# Nanobody edits against a GreA/GreB C-terminal domain

A glutamate on a loop of the target met the starting nanobody in an unusual way, engaging the framework as well as CDR2. It belongs to a Mycobacteriaceae protein containing the C-terminal domain of the GreA/GreB transcription elongation factors.

Target sequence: MPSTNGIDARDQLILDGQAVPGAWVTVSFNGDPDDTDVFQLVLPAEAKALGDTCSVECPLGKALVATHIGETRRYMTESGRSMAITVLAVDSVNPNATAGR

Starting nanobody: QVQLVESGGGLVQPGGSLRLSCAASGFTFSGTRIKSMGWFRQAPGQGLEAVAAISLHSGSTYYADSVKGRFTISRDNSKNTLYLQMNSLRAEDTAVYYCAASTKIFYFAVSGFGYWGQGTLVTVSS

Folding the sequences together gives this model.
Amino acid sequence: MPSTNGIDARDQLILDGQAVPGAWVTVSFNGDPDDTDVFQLVLPAEAKALGDTCSVECPLGKALVATHIGETRRYMTESGRSMAITVLAVDSVNPNATAGR
Amino acid sequence: QVQLVESGGGLVQPGGSLRLSCAASGFTFSGTRIKSMGWFRQAPGQGLEAVAAISLHSGSTYYADSVKGRFTISRDNSKNTLYLQMNSLRAEDTAVYYCAASTKIFYFAVSGFGYWGQGTLVTVSS
């Protein structure tokens, strides 16, 4: 069995595909493979005004926390629309760091 | 097709106010595809700067430090129109202001916005 020595507990959860604070999540909206986004789940104090961070206390972040790759959750928009959100990937580093965002 | 049309720019004295409008067509603010909108500006000889942004899903707002307390972003879903109320204007606010829209929910930097208006000039001068 692989050892977790030298890997913190958060990094191991990310390796297991779990969306925890610190993870970069790739998601799709409403089952549409062309409507995707990538952002980092963060604690509220870590949320950045300019950046791709999602607080675990906002409706979307609450829906995603502790989910795994392949899971679908729902959140409600301010206008009252129910959105399906599916976790496509969970990474420890920004998967778009070289994409020219 | 998404279109954004800005209006409300003009010449104003320091300390004055303007309200910019951005009329959107090709999507609705209550829809699901466009997830955020914002205002960007470009002063002569400068790069694009994010001024203010709003999530259409959560209502969360962002403001650049240089405009906090003076500028207010808002929207009217029934008119499909985004606003920027600019108060206490300063000479350094002189710029072309652009309305922009994004399919990204939390990314408020210029690179996250795929739809842009033509811009409206704001000149703050005595």

All structures and changes in binding described here were predicted by computer, not measured. Numbering runs sequentially along each chain, with no antibody scheme.

That glutamate, target E78, formed a salt bridge with binder R75. Elsewhere, CDR1 lay against target F29 and M83, and CDR3 against target F39 and L60. Each step edited the best nanobody so far, called the baseline.

## Step 1: S58->E + F106->Y

In CDR2, S58 only grazed target E78, while F106 in CDR3 rested on target F39, C54 and L60. The pair outperformed the start in silico and became the baseline. Binder E58 hydrogen-bonded to the backbone of target L60, and Y106 lay against target F39, D52, T53 and C54. Either new polar group could have been responsible.

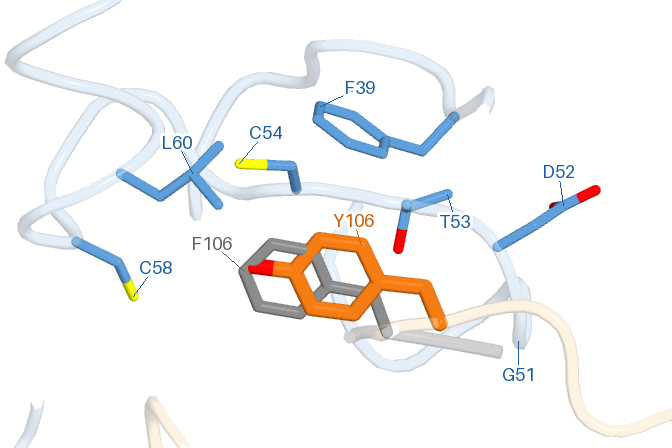
F106->Y beside target F39, D52, T53 and C54, with the old side chain gray, the new one orange and target residues blue. The close-ups each come from a single predicted structure, whose polar contacts are dashed; the text counts only contacts that most of the models share.

## Step 2: K104->P + Y106->W

K104 in CDR3 touched target D37 and hydrogen-bonded to the backbone of target T36, while Y106 covered the patch around target F39. The modelled interface deteriorated sharply, and both edits were dropped. Proline lost the hydrogen bond and scarcely reached target D37, and tryptophan retained only target C54. Either loss could have mattered.

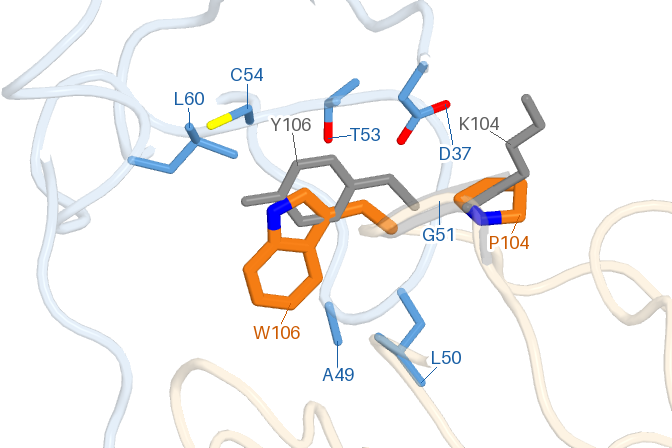
K104->P + Y106->W near target D37, L50, C54 and L60.

## Step 3: H57->Y

H57 in CDR2 hydrogen-bonded to target Y75, leaned on target T77 and M83, and paired backbones with target E78. Tyrosine was predicted to be strongly deleterious and was set aside. It kept the other contacts and added target F29, but lost the bond to Y75, suggesting that extra packing could not replace that polar link.

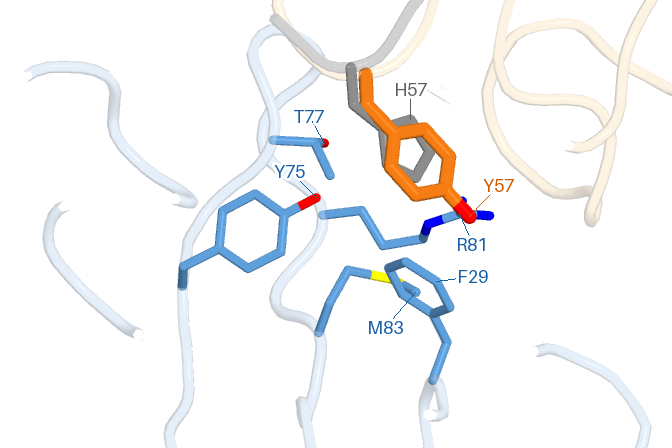
H57->Y among target F29, Y75, T77 and M83.

## Step 4: T32->S

T32 in CDR1 nestled against target R81 and M83. The variant underperformed in silico, so threonine stayed. Serine made a backbone hydrogen bond with target R81 but gave up both packing contacts, probably for want of threonine's methyl group.

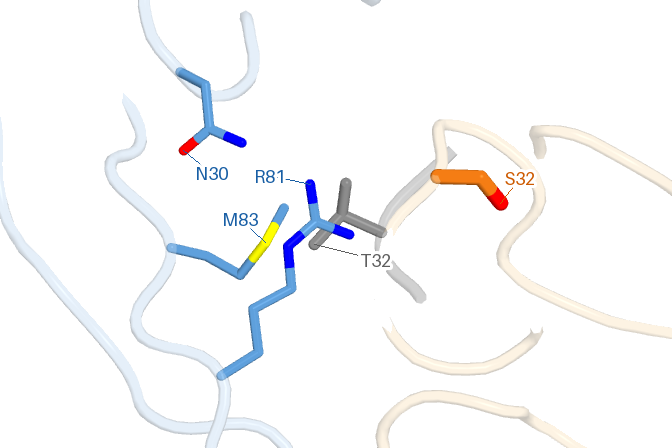
T32->S beside target N30, R81 and M83.

## Step 5: S30->T + G59->R

S30 in CDR1 made backbone hydrogen bonds with target S79 and R81, and G59 in CDR2 skimmed target E78. The modelled interaction got weaker, and neither edit was kept. Threonine held target S79 but lost R81, while arginine formed a salt bridge with target E78. The added charge pair apparently did not offset the costs, which could have come from either edit.

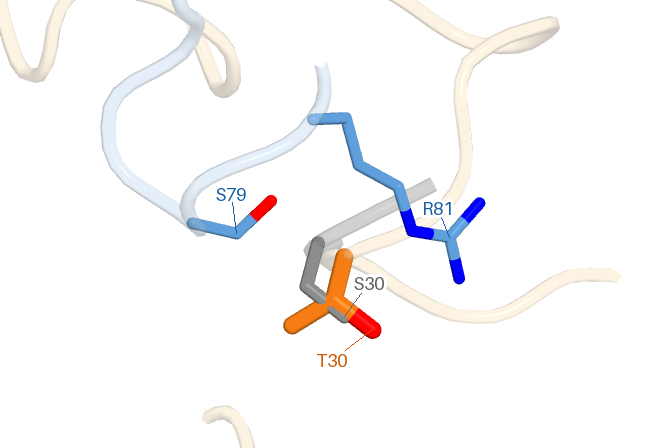
S30->T next to target S79 and R81.

## Step 6: T32->W + E58->K

Binder T32 sat against target R81 and M83, and binder E58 bonded to the backbone of target L60. Together the edits were expected to hurt badly, and the baseline stood. The complex could not be modelled reliably, so crowding by tryptophan and an unfavorable charge reversal remained conjectures.

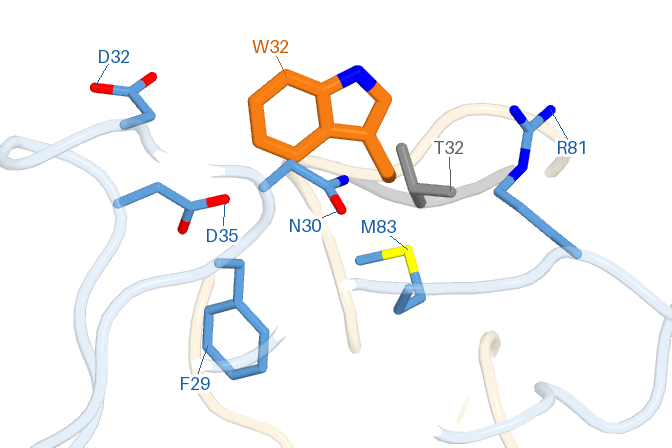
T32->W with target F29, D35, R81 and M83.

## Step 7: K35->M

K35 in CDR1 lay along target F29 and formed a salt bridge with target D35. Methionine underperformed by a wide margin in silico and was discarded. No trustworthy binding geometry emerged. Because methionine is similarly long but uncharged, the missing charge was the likely cause.

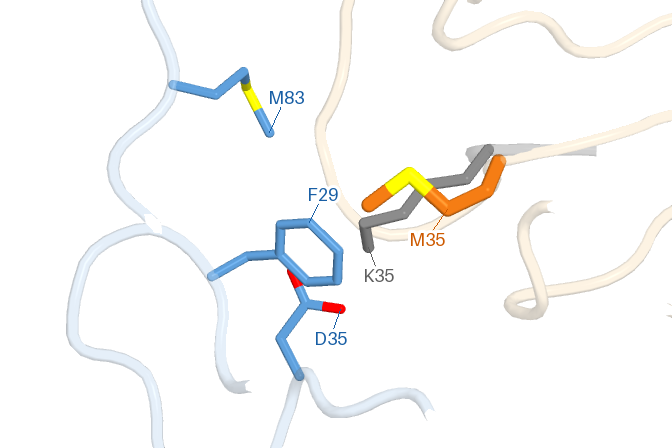
K35->M near target F29, D35 and M83.

## Step 8: Y106->P

The ring of binder Y106 spanned target F39, D52, T53 and C54. The edit was predicted to be neutral, and tyrosine remained. Proline touched only target F39, while binder E58 gained contact with target P59 and binder G59 a backbone hydrogen bond with target E78. Nonpolar contact with F39 may have sufficed, or CDR2 may have compensated.

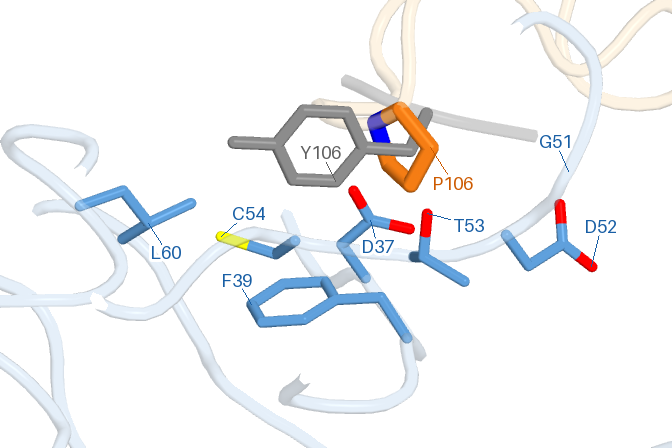
Y106->P beside target F39, D52, T53 and C54.

## Step 9: K104->R

Binder K104 bonded to the backbone of target T36 and touched target D37 without forming a salt bridge. The modelled interface improved, and arginine entered the baseline. It made a salt bridge with target D37 and a hydrogen bond to the backbone of target V38, while binder Y107 met target D52. The broad guanidinium group probably suited this acidic surface well enough to outweigh the like charge of nearby target R101.

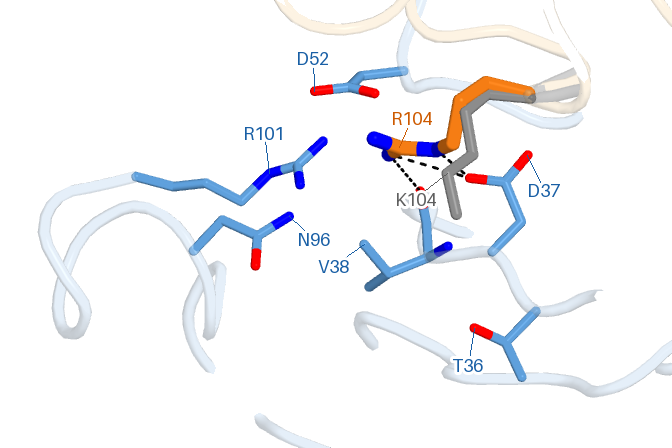
K104->R among target T36, D37, V38, D52 and R101.

## Step 10: L56->F

L56 in CDR2 made only glancing contact with target E78. The modelled interaction got much weaker, so leucine was retained. Phenylalanine engaged the target no more closely, but binder I105 shifted from target F39 to F29, binder Y62 lost target A49, and binder R33 lost its bond to the backbone of target D34. The larger ring may have displaced the loops.

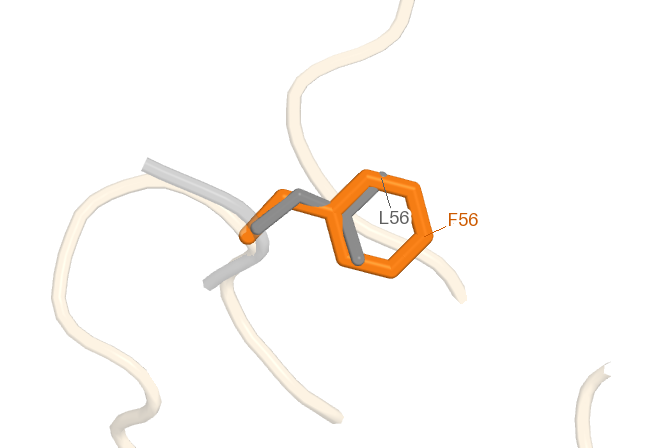
L56->F, with no target residue close enough to be drawn.

## Step 11: F108->Y

F108 in CDR3 rested on target L50. The edit was expected neither to help nor to hurt and was not adopted. Tyrosine made the same contact, which suggested that the ring did the work and the hydroxyl added little.

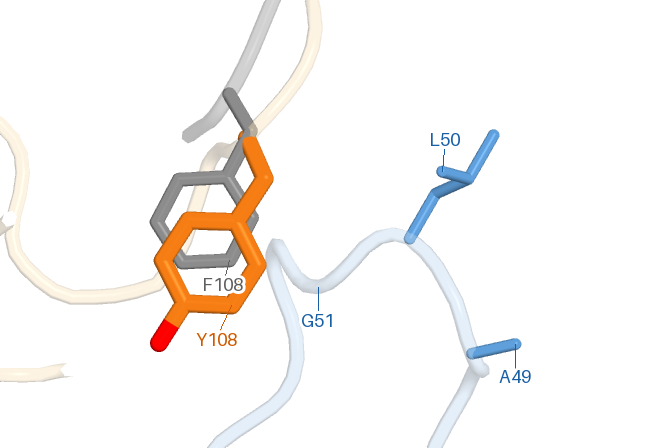
F108->Y beside target A49, L50 and G51.

## Step 12: H57->D + G59->A

Binder H57 joined target Y75, T77, E78 and M83, whereas G59 hardly reached target E78. The pair was predicted to be highly deleterious and was dropped. Aspartate gained hydrogen bonds with target S79 and a salt bridge with target R81, but lost Y75 and M83. Target E78 also lost its bridge to binder R75 and lay near the like-charged binder E58. CDR2 seemed to have settled unfavorably, though neither edit could be blamed alone.

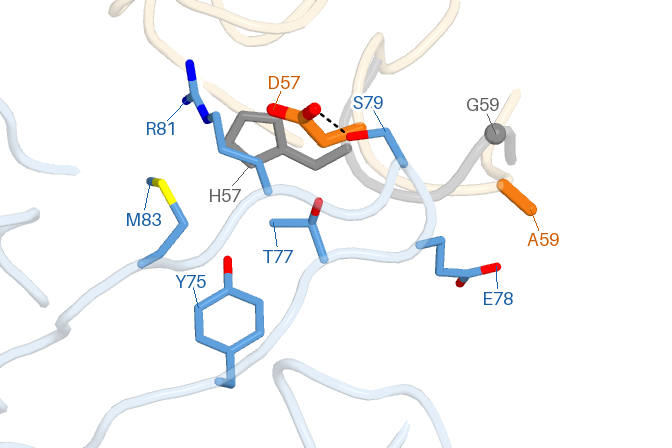
H57->D + G59->A near target Y75, E78, S79 and R81.

## Step 13: G31->A + I105->L

G31 in CDR1 brushed target R81, while I105 in CDR3 pressed on target F39 and made a backbone hydrogen bond with target D37. The variant underperformed in silico, leaving the baseline unchanged. Alanine added no contact, and leucine kept the hydrogen bond but traded target F39 for F29. Altered branching or the loss of glycine's flexibility could have been the cause.

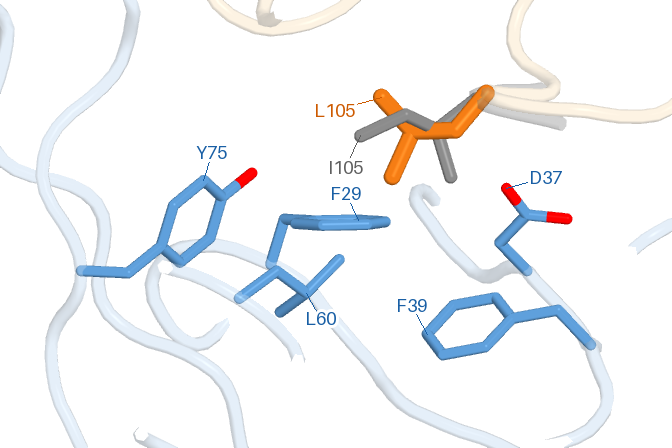
I105->L among target F29, D37, F39 and L60.

## Step 14: Y62->F

Y62 in CDR2 lay over target A49 and L50. The modelled interaction stayed about as strong, and tyrosine was kept. Phenylalanine preserved both contacts, so the hydroxyl appeared dispensable on this nonpolar patch.

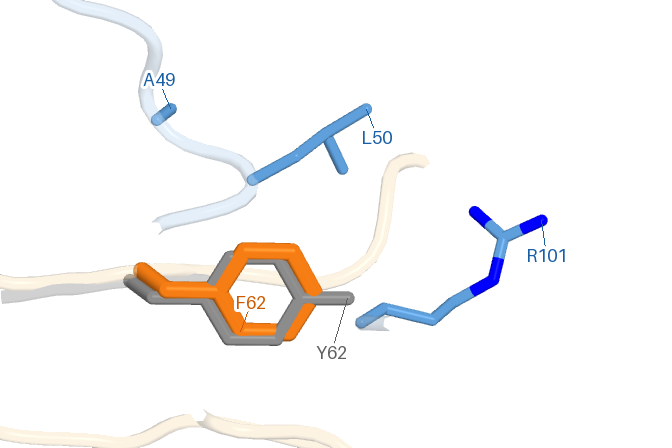
Y62->F beside target A49, L50 and R101.

## Step 15: H57->I + I105->L

Binder H57 supplied the hydrogen bond to target Y75, and binder I105 abutted target F39. The modelled interface deteriorated, and neither edit went forward. Isoleucine at 57 preserved histidine's other contacts but not that bond, and binder R33 let go of target D32, D34 and D35. Leucine this time reached target F29, F39 and L60, so loss of F39 could not explain the result.

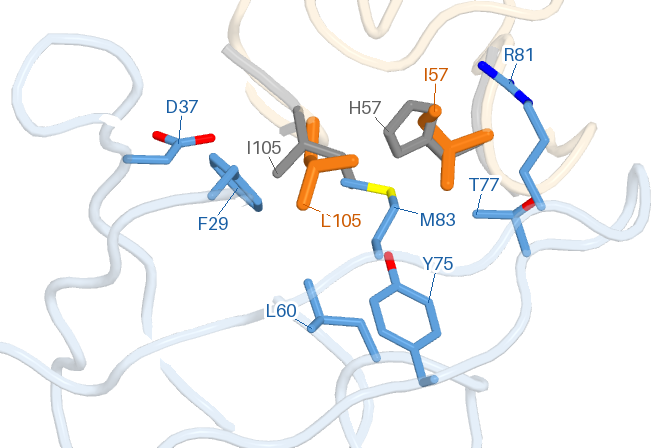
H57->I + I105->L with target F29, L60, Y75, T77 and M83.

## Step 16: S55->N

S55 in CDR2 had no lasting contact with the target. Asparagine was predicted to be beneficial and joined the baseline. It found no stable partner on the target either, so the contacts did not explain the gain. Support for the loop's shape was one possibility.

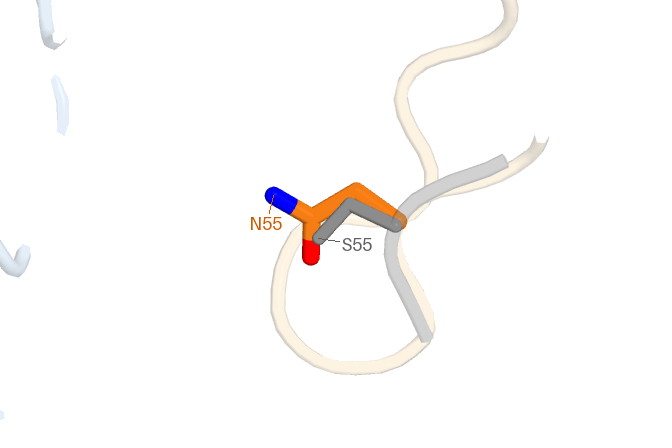
S55->N, with no target residue near enough to appear.

## Step 17: Y106->N

In this baseline, binder Y106 covered target F39, D52, T53, C54 and L60. The edit was expected to hurt and was not retained. Asparagine merely skirted target A49, T53 and C54. Since proline had been tolerated while touching target F39, losing that nonpolar contact was a likelier cause than smaller size alone.

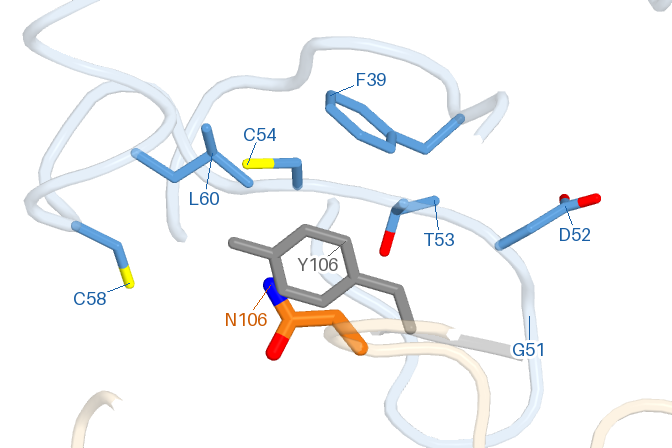
Y106->N near target F39, T53, C54 and L60.

## Step 18: E58->D

Binder E58 now leaned on target C58. The edit was predicted to be neutral, and glutamate stayed. Aspartate touched target P59 instead, and small gains elsewhere accompanied the loss of target D52 by binder R104 and Y106. The length of this acidic side chain seemed to matter little.

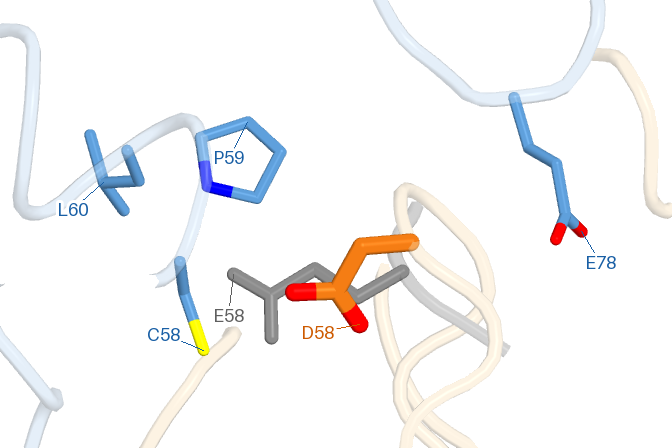
E58->D beside target C58, P59, L60 and E78.

## The resulting nanobody: S55->N + S58->E + K104->R + F106->Y

The best design was the baseline set at step 16. It far outperformed the start in silico, and its interface was predicted with confidence.

Final sequence: QVQLVESGGGLVQPGGSLRLSCAASGFTFSGTRIKSMGWFRQAPGQGLEAVAAINLHEGSTYYADSVKGRFTISRDNSKNTLYLQMNSLRAEDTAVYYCAASTRIYYFAVSGFGYWGQGTLVTVSS

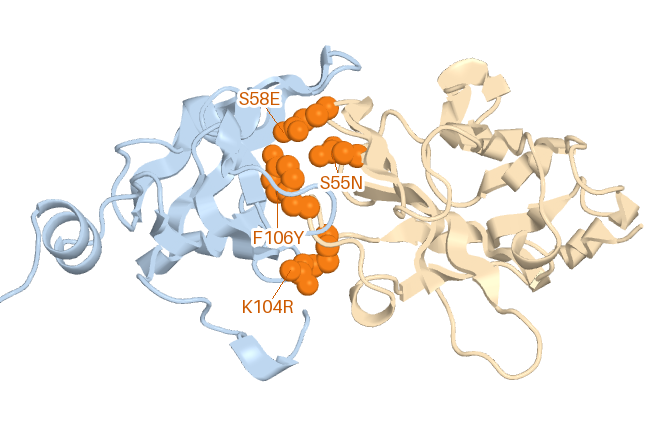
The whole final complex, with the target pale blue, the binder pale orange and side chains that differ from the start as orange spheres.

## What this target wants from a binder

The predictions favored positive charge facing the target's aspartates: binder R33 and K35 near target D32 and D35, and arginine at binder position 104 reaching target D37 and D52. They also favored nonpolar cover for target F39, supplied by binder I105 and Y106. Near target M83, the preferred binder residues were threonine at 32 and histidine at 57, the only side chain tried there that hydrogen-bonded to target Y75. Asparagine was preferred to serine at binder position 55, while either phenylalanine or tyrosine served at 62 and 108, against target L50.

The predictions argued against removing the charge of binder K35, replacing H57, enlarging L56 or placing a small polar residue at 106. New salt bridges were no guarantee of a better modelled interface when existing contacts were lost along the way.